Interviewer: The target is bacterial large ribosomal subunit protein uL18.

Target sequence: MGKSTDRSLARHRRRKRVRKKIFGTRDRPRLSLHKSNRYIYAQLIDDTEGKTLVFASSTKSSKTKGSSAKSLKVAEDLGKRLAGELKKKGIKQLVLDRNGYPYHGRIKIIAEVLRSQGIIF

Starting binder: SDFERLPDEGGDVVEVPSNLDRPEVQALARRALRLHLQIIELEEELEEEEGEEREEIQREIEEKEAQFRATLREIRRLLAQ

The two are predicted to dock like this:
Amino acid sequence: MGKSTDRSLARHRRRKRVRKKIFGTRDRPRLSLHKSNRYIYAQLIDDTEGKTLVFASSTKSSKTKGSSAKSLKVAEDLGKRLAGELKKKGIKQLVLDRNGYPYHGRIKIIAEVLRSQGIIF
Amino acid sequence: SDFERLPDEGGDVVEVPSNLDRPEVQALARRALRLHLQIIELEEELEEEEGEEREEIQREIEEKEAQFRATLREIRRLLAQ
């Protein structure tokens, strides 16, 4: 059994545990976050309509895993841009769906920026 | 244009399209997510492999990344109309 399979299974187990409680609406959308070595992909989802209200994507020029000062800056920019789009749509709150990722690094920065911009969750 | 910023030559950029009400854009956004999830799974597999298998997985990742970027470009193209 490979190490990548172990990490995938652990993430799947965590995601299953929280899936029932995470549901977005137009006024309180679900922020779904996924990250790979080169990309962060974020969506604000209205689950009642099955619609993505906002998405954001970022890239890193480096293929290095983990967080660096530049990748944390990109996460900060993504959080600020997401907050801006929420403000344009008159949305003041969201529910965070980390998709099983631990709360640190790029995920944490996006969340903290959203909170610093007045978004409640 | 509905994009606040377009990527330049693979640098660190943030793309936040502003008009997603069109069904064809919604379908492409779902495709982009699917491709990104496949990349994540392949990257986890890559950590477990050595030798020729690493190179094959890396090529699959690059192919999926190209498809992911192409999907984002198509979204940009539609929103520029």

Designer: Every structure and effect on binding here is predicted by computer, not measured.

Interviewer: What happens with threonine in place of the binder's Glu43, in helix 2?

Designer: The design is a poorer predicted binder. Glutamate lies against the target's Ser36 and Asn37 and hydrogen-bonds to the Asn37 backbone. Threonine, probably too short to reach, makes no lasting contact, and the binder shifts.

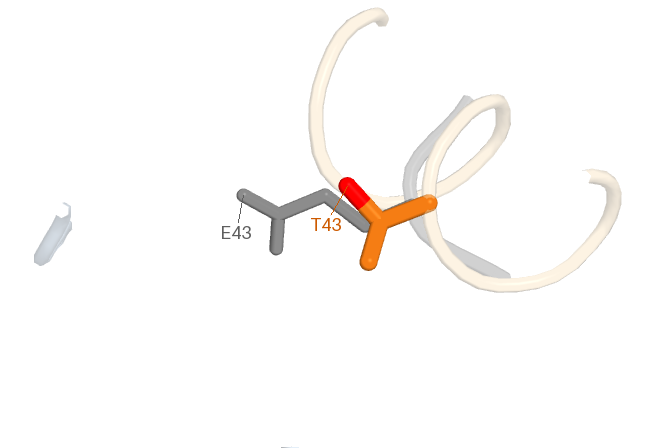
Threonine in place of Glu43, with the old binder overlaid on the new pose, old side chain gray and new orange; target residues, elsewhere blue, are too distant to draw. Throughout, dashed lines are the polar contacts of just the one model drawn; the description keeps to bonds found in a majority of the models.

Interviewer: And asparagine in place of Phe68, in helix 3?

Designer: That is expected to reduce affinity. Phenylalanine rests against the target's Tyr39 and Tyr41, which a small polar amide would presumably cover less well. The variant has no reliable placement, so its contacts are unknown.

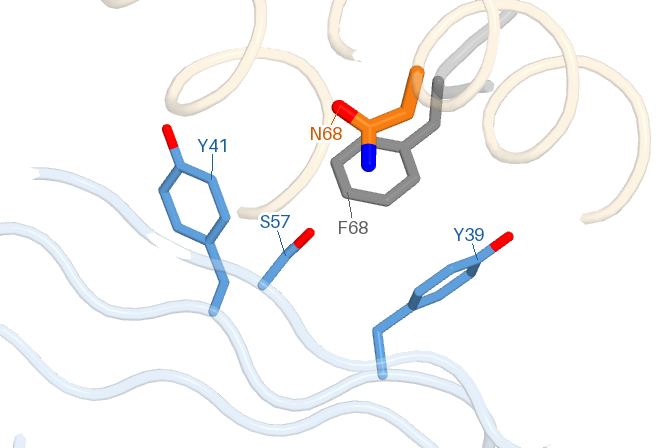
Asparagine in place of Phe68, with target Tyr39, Tyr41 and Ser57.

Interviewer: What about isoleucine in place of Pro17, on the binder's strand?

Designer: The modelled interface deteriorates sharply. Proline touches the target's Phe55, but with isoleucine the binder's position becomes uncertain, leaving no contacts to explain the drop.

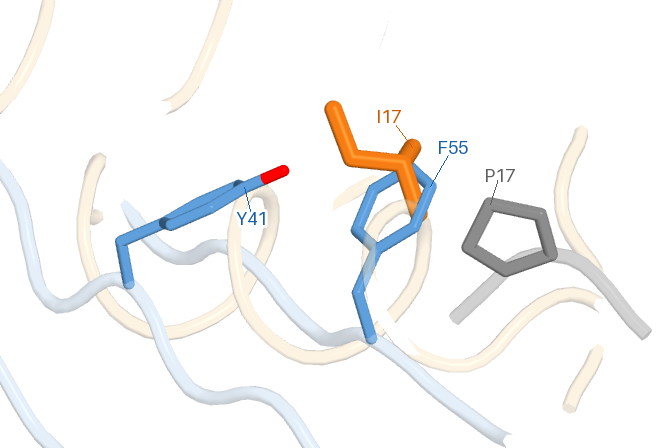
Isoleucine in place of Pro17, overlaid on the earlier pose, with target Tyr41 and Phe55.

Interviewer: Tryptophan in place of Ile75, in helix 3?

Designer: It makes a poorer predicted binder. Isoleucine also meets the target's Phe55. Tryptophan may be too bulky there, though no dependable arrangement emerges to confirm it.

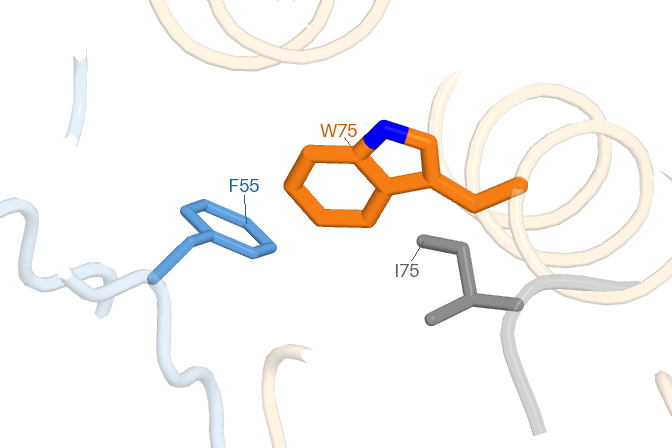
Tryptophan in place of Ile75, with target Phe55.

Interviewer: How does phenylalanine in place of His36, in helix 2, fare?

Designer: The modelled interface improves. Histidine sits among the target's His34, Lys35, Ser36, Tyr39 and Tyr41, hydrogen-bonding to Ser36 and the Tyr39 backbone. Phenylalanine gives up those bonds but keeps the neighbours and adds target Ile40, as the binder shifts. This partly aromatic site seems to favor nonpolar packing. The change is carried forward.

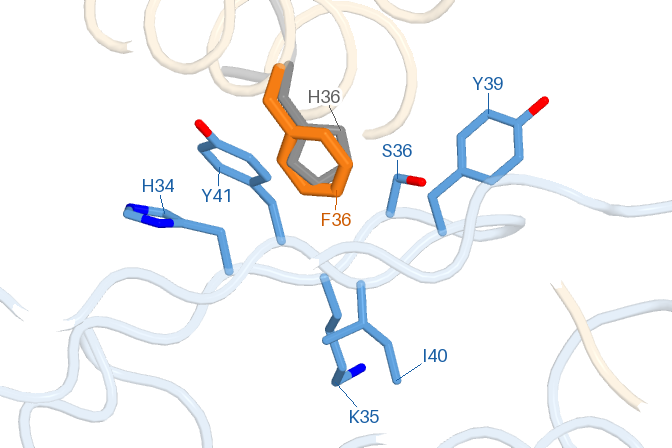
Phenylalanine in place of His36, with target His34, Lys35, Ser36, Tyr39, Ile40 and Tyr41.

Interviewer: On that design, what does tyrosine in place of Leu33 do?

Designer: Predicted affinity is about the same. From helix 2, leucine touches the target's Tyr41, and tyrosine reaches His34 and Gln43 as well. The wider contact brings no evident gain, so leucine stays.

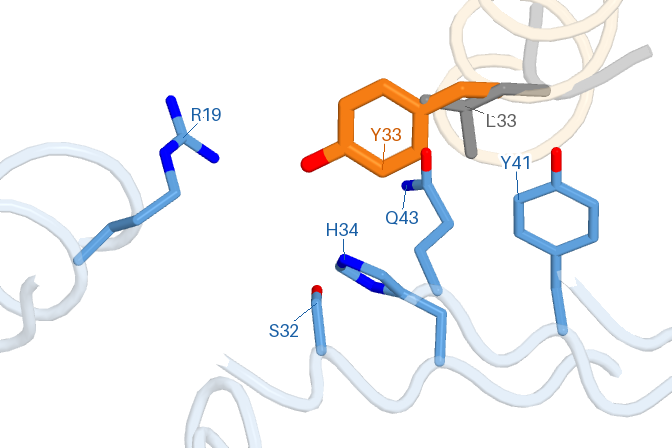
Tyrosine in place of Leu33, with target His34, Tyr41 and Gln43.

Interviewer: And valine in place of the binder's Ile40, along the same helix?

Designer: The modelled interface holds level. Isoleucine contacts the target's His34 and Lys35, whereas valine contacts Ser36, and binder Glu44 gains a salt bridge with target Arg11. These may balance out, and isoleucine remains.

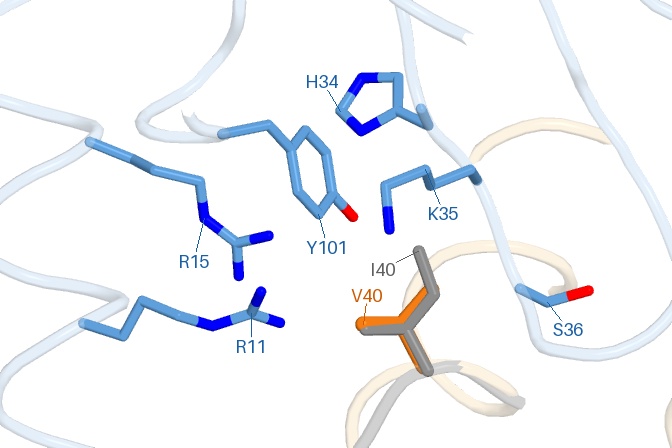
Valine in place of Ile40, with target Arg11, His34, Lys35 and Ser36.

Interviewer: Tyrosine in place of Leu20, in the loop after the strand?

Designer: Little difference in affinity is expected. Both lie along the target's Thr52, Leu53 and Val54. Tyrosine adds hydrogen bonds to their backbone, which may only repay the cost of taking those groups out of water. It is not kept.

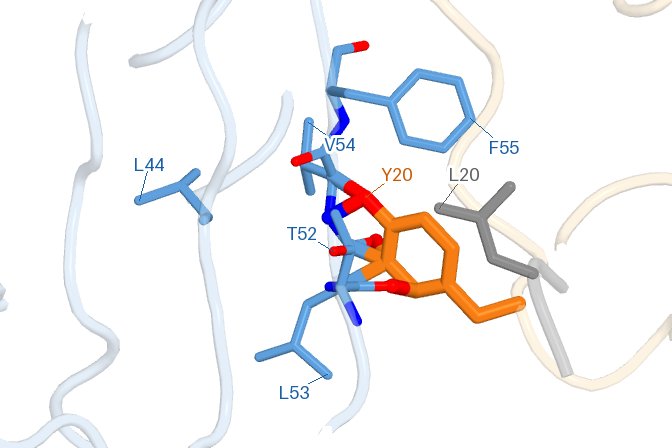
Tyrosine in place of Leu20, with target Thr52, Leu53 and Val54.

Interviewer: What about phenylalanine in place of Pro17?

Designer: This is a better predicted binder. In the best design so far, proline has no persistent target contact. Phenylalanine leans on the target's Phe55 and forms a backbone hydrogen bond with it, plausibly because it has the amide hydrogen that proline lacks. Binder Ser18 also gains a hydrogen bond to target Glu85. Phe17 joins Phe36.

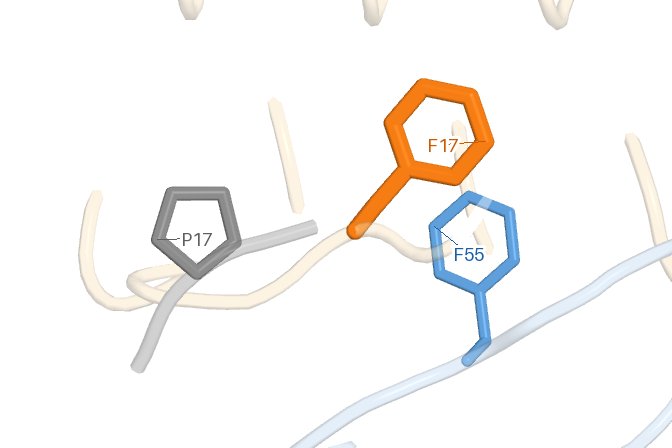
Phenylalanine in place of Pro17, with the old binder overlaid on the new pose, beside target Phe55.

Interviewer: And valine in place of Ala29, in helix 2?

Designer: That is expected to enhance affinity. Alanine touches the target's Phe55, and its backbone hydrogen-bonds to target Tyr41. Valine loses that bond but meets both Thr52 and Phe55, probably filling the space better. It becomes part of the best design so far.

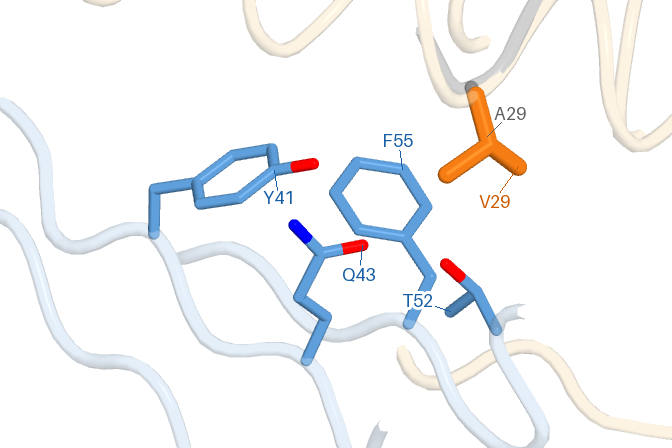
Valine in place of Ala29, with target Tyr41, Thr52 and Phe55.

Interviewer: With valine there, how does isoleucine in place of Leu33 do?

Designer: The modelled interface deteriorates. Isoleucine keeps leucine's contact with target Tyr41 and adds Gln43, but binder Val29 loses target Phe55. Branching near the backbone may disturb the helix's fit, although gains elsewhere leave the cause unclear.

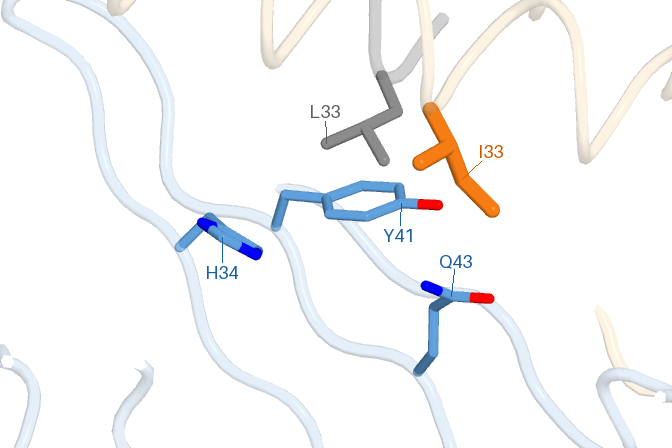
Isoleucine in place of Leu33, with target His34, Tyr41 and Gln43.

Interviewer: Isoleucine in place of Glu65, in helix 3?

Designer: The design is a far poorer predicted binder. Glutamate forms a salt bridge with the target's Arg38 and rests on Tyr39. The variant cannot be placed with any certainty, and losing the negative charge is a likely reason.

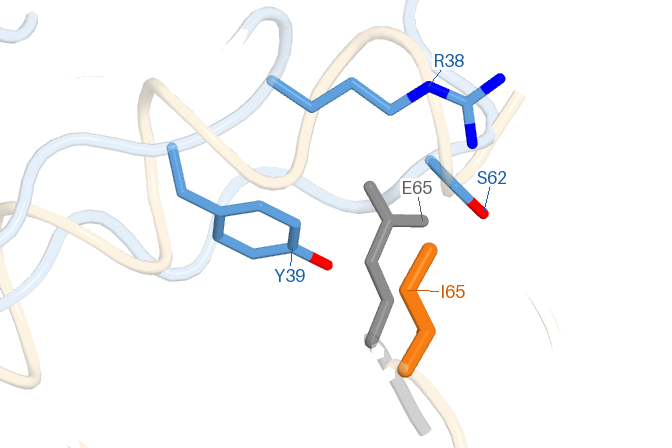
Isoleucine in place of Glu65, overlaid on the earlier pose, with target Arg38 and Tyr39.

Interviewer: What of isoleucine in place of Val14, on the strand?

Designer: Expected affinity hardly moves. Valine sits against Asp77 and Leu78 of a target helix, with a backbone hydrogen bond to Arg81. Isoleucine drops that bond and adds target Val74, apparently an even trade. Valine stays.

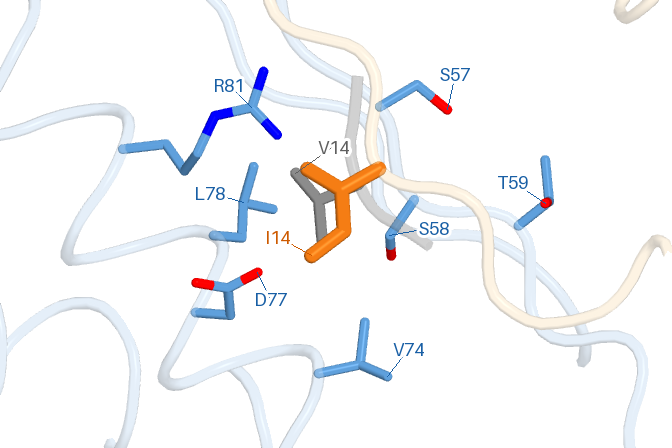
Isoleucine in place of Val14, with target Val74, Asp77, Leu78 and Arg81.

Interviewer: And glycine in place of Phe17?

Designer: It is a comparable predicted binder. The ring's contact with target Phe55 disappears, but the backbone hydrogen bond survives, suggesting that the backbone matters more than the ring. Phenylalanine is retained.

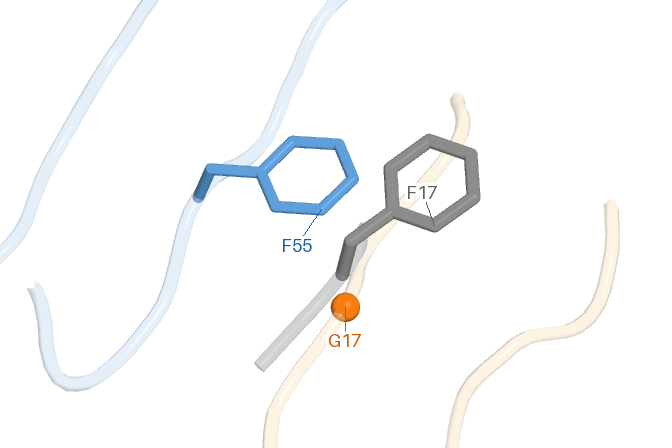
Glycine in place of Phe17, with target Phe55.

Interviewer: What about isoleucine in place of Phe17?

Designer: This is expected to reduce affinity. Isoleucine keeps both the backbone bond and the side-chain contact with target Phe55, so the bond alone is not enough. Binder Ile75 loses Phe55, and binder Phe68 loses target Ser57, though the latter happens with glycine too. Perhaps isoleucine's branched shape crowds this spot, which would also fit its result in place of proline.

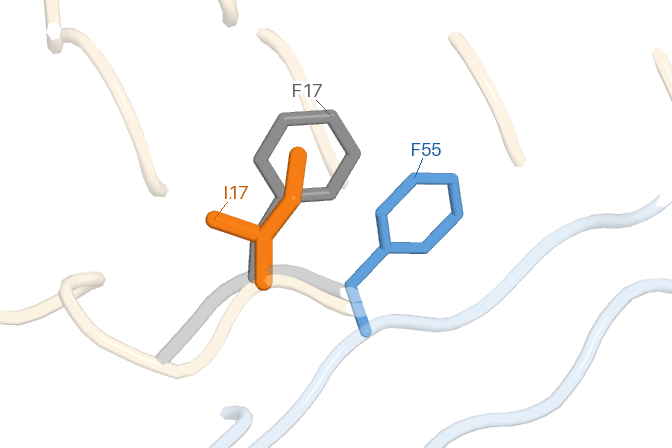
Isoleucine in place of Phe17, with target Phe55.

Interviewer: Aspartate in place of Glu65?

Designer: The modelled interface is essentially as good. Aspartate preserves the salt bridge to target Arg38 and the contact with Tyr39, and hydrogen-bonds to that tyrosine while binder Arg69 stops doing so. Set beside isoleucine, this suggests that charge matters more than length. Glutamate stays.

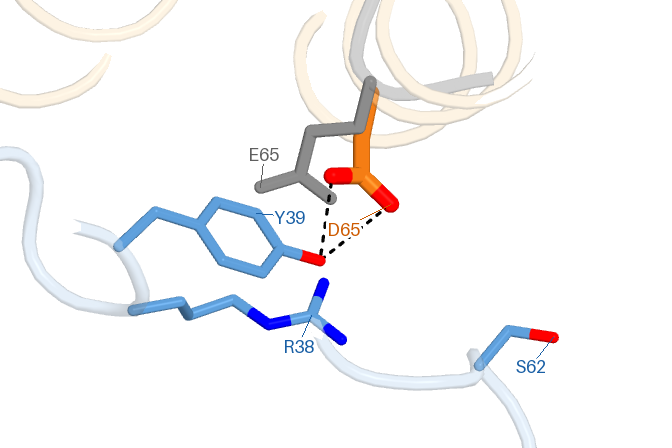
Aspartate in place of Glu65, with target Arg38 and Tyr39.

Interviewer: And tyrosine in place of the binder's Ile40?

Designer: The result is a poorer predicted binder. Isoleucine here contacts the target's Lys35 and Ser36, while tyrosine leaves both for target Tyr101. Since valine is tolerated, the ring may simply be too large to sit against that stretch.

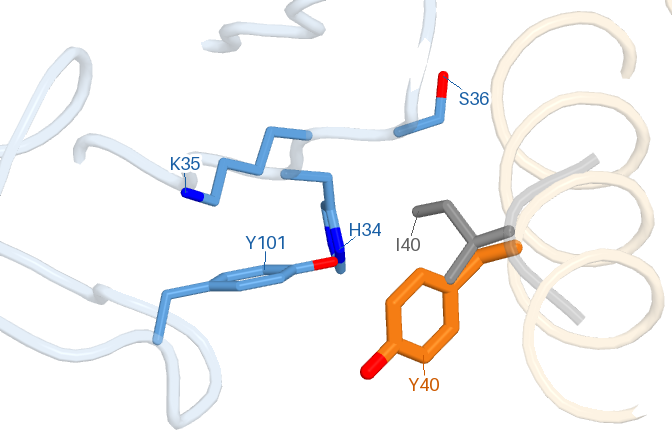
Tyrosine in place of Ile40, with target Lys35, Ser36 and Tyr101.

Interviewer: Which design comes out best overall?

Designer: The one with phenylalanine in place of both Pro17 and His36, and valine in place of Ala29. It is a far better predicted binder than the start, and its interface is modelled with confidence.

Final binder: SDFERLPDEGGDVVEVFSNLDRPEVQALVRRALRLFLQIIELEEELEEEEGEEREEIQREIEEKEAQFRATLREIRRLLAQ

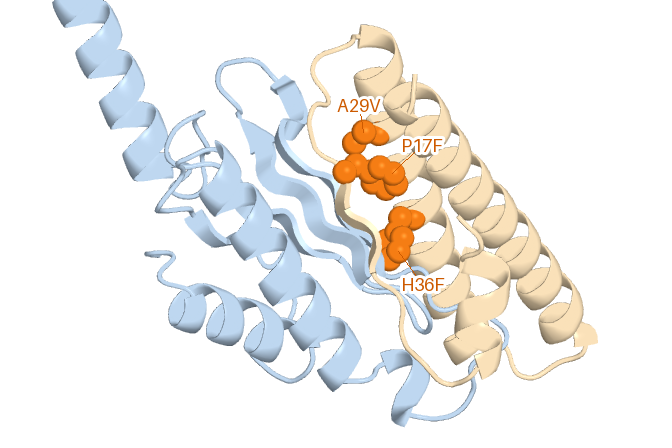
The whole final complex, target pale blue and binder pale orange, with the changed side chains as orange spheres.

Interviewer: What does this target want from a binder?

Designer: The predictions favor a strand whose binder residues 13, 15 and 17 pair backbone to backbone with the target's Thr59, Ser57 and Phe55. At position 17, phenylalanine or glycine serves. They also favor nonpolar cover for target Phe55 from binder Val29, Leu72 and Ile75, and aromatic rings at binder positions 36 and 68, against target Tyr41 and its neighbours.

On the polar side, they favor an acid at binder position 65 for target Arg38, and Glu43 reaching target Asn37. Binder position 40 suits isoleucine or valine, while larger residues at 14, 20 and 33 add contacts without predicted benefit. The predictions argue against proline at 17, isoleucine at 17, 33 or 65, threonine at 43, asparagine at 68, and bulky rings at 40 or 75.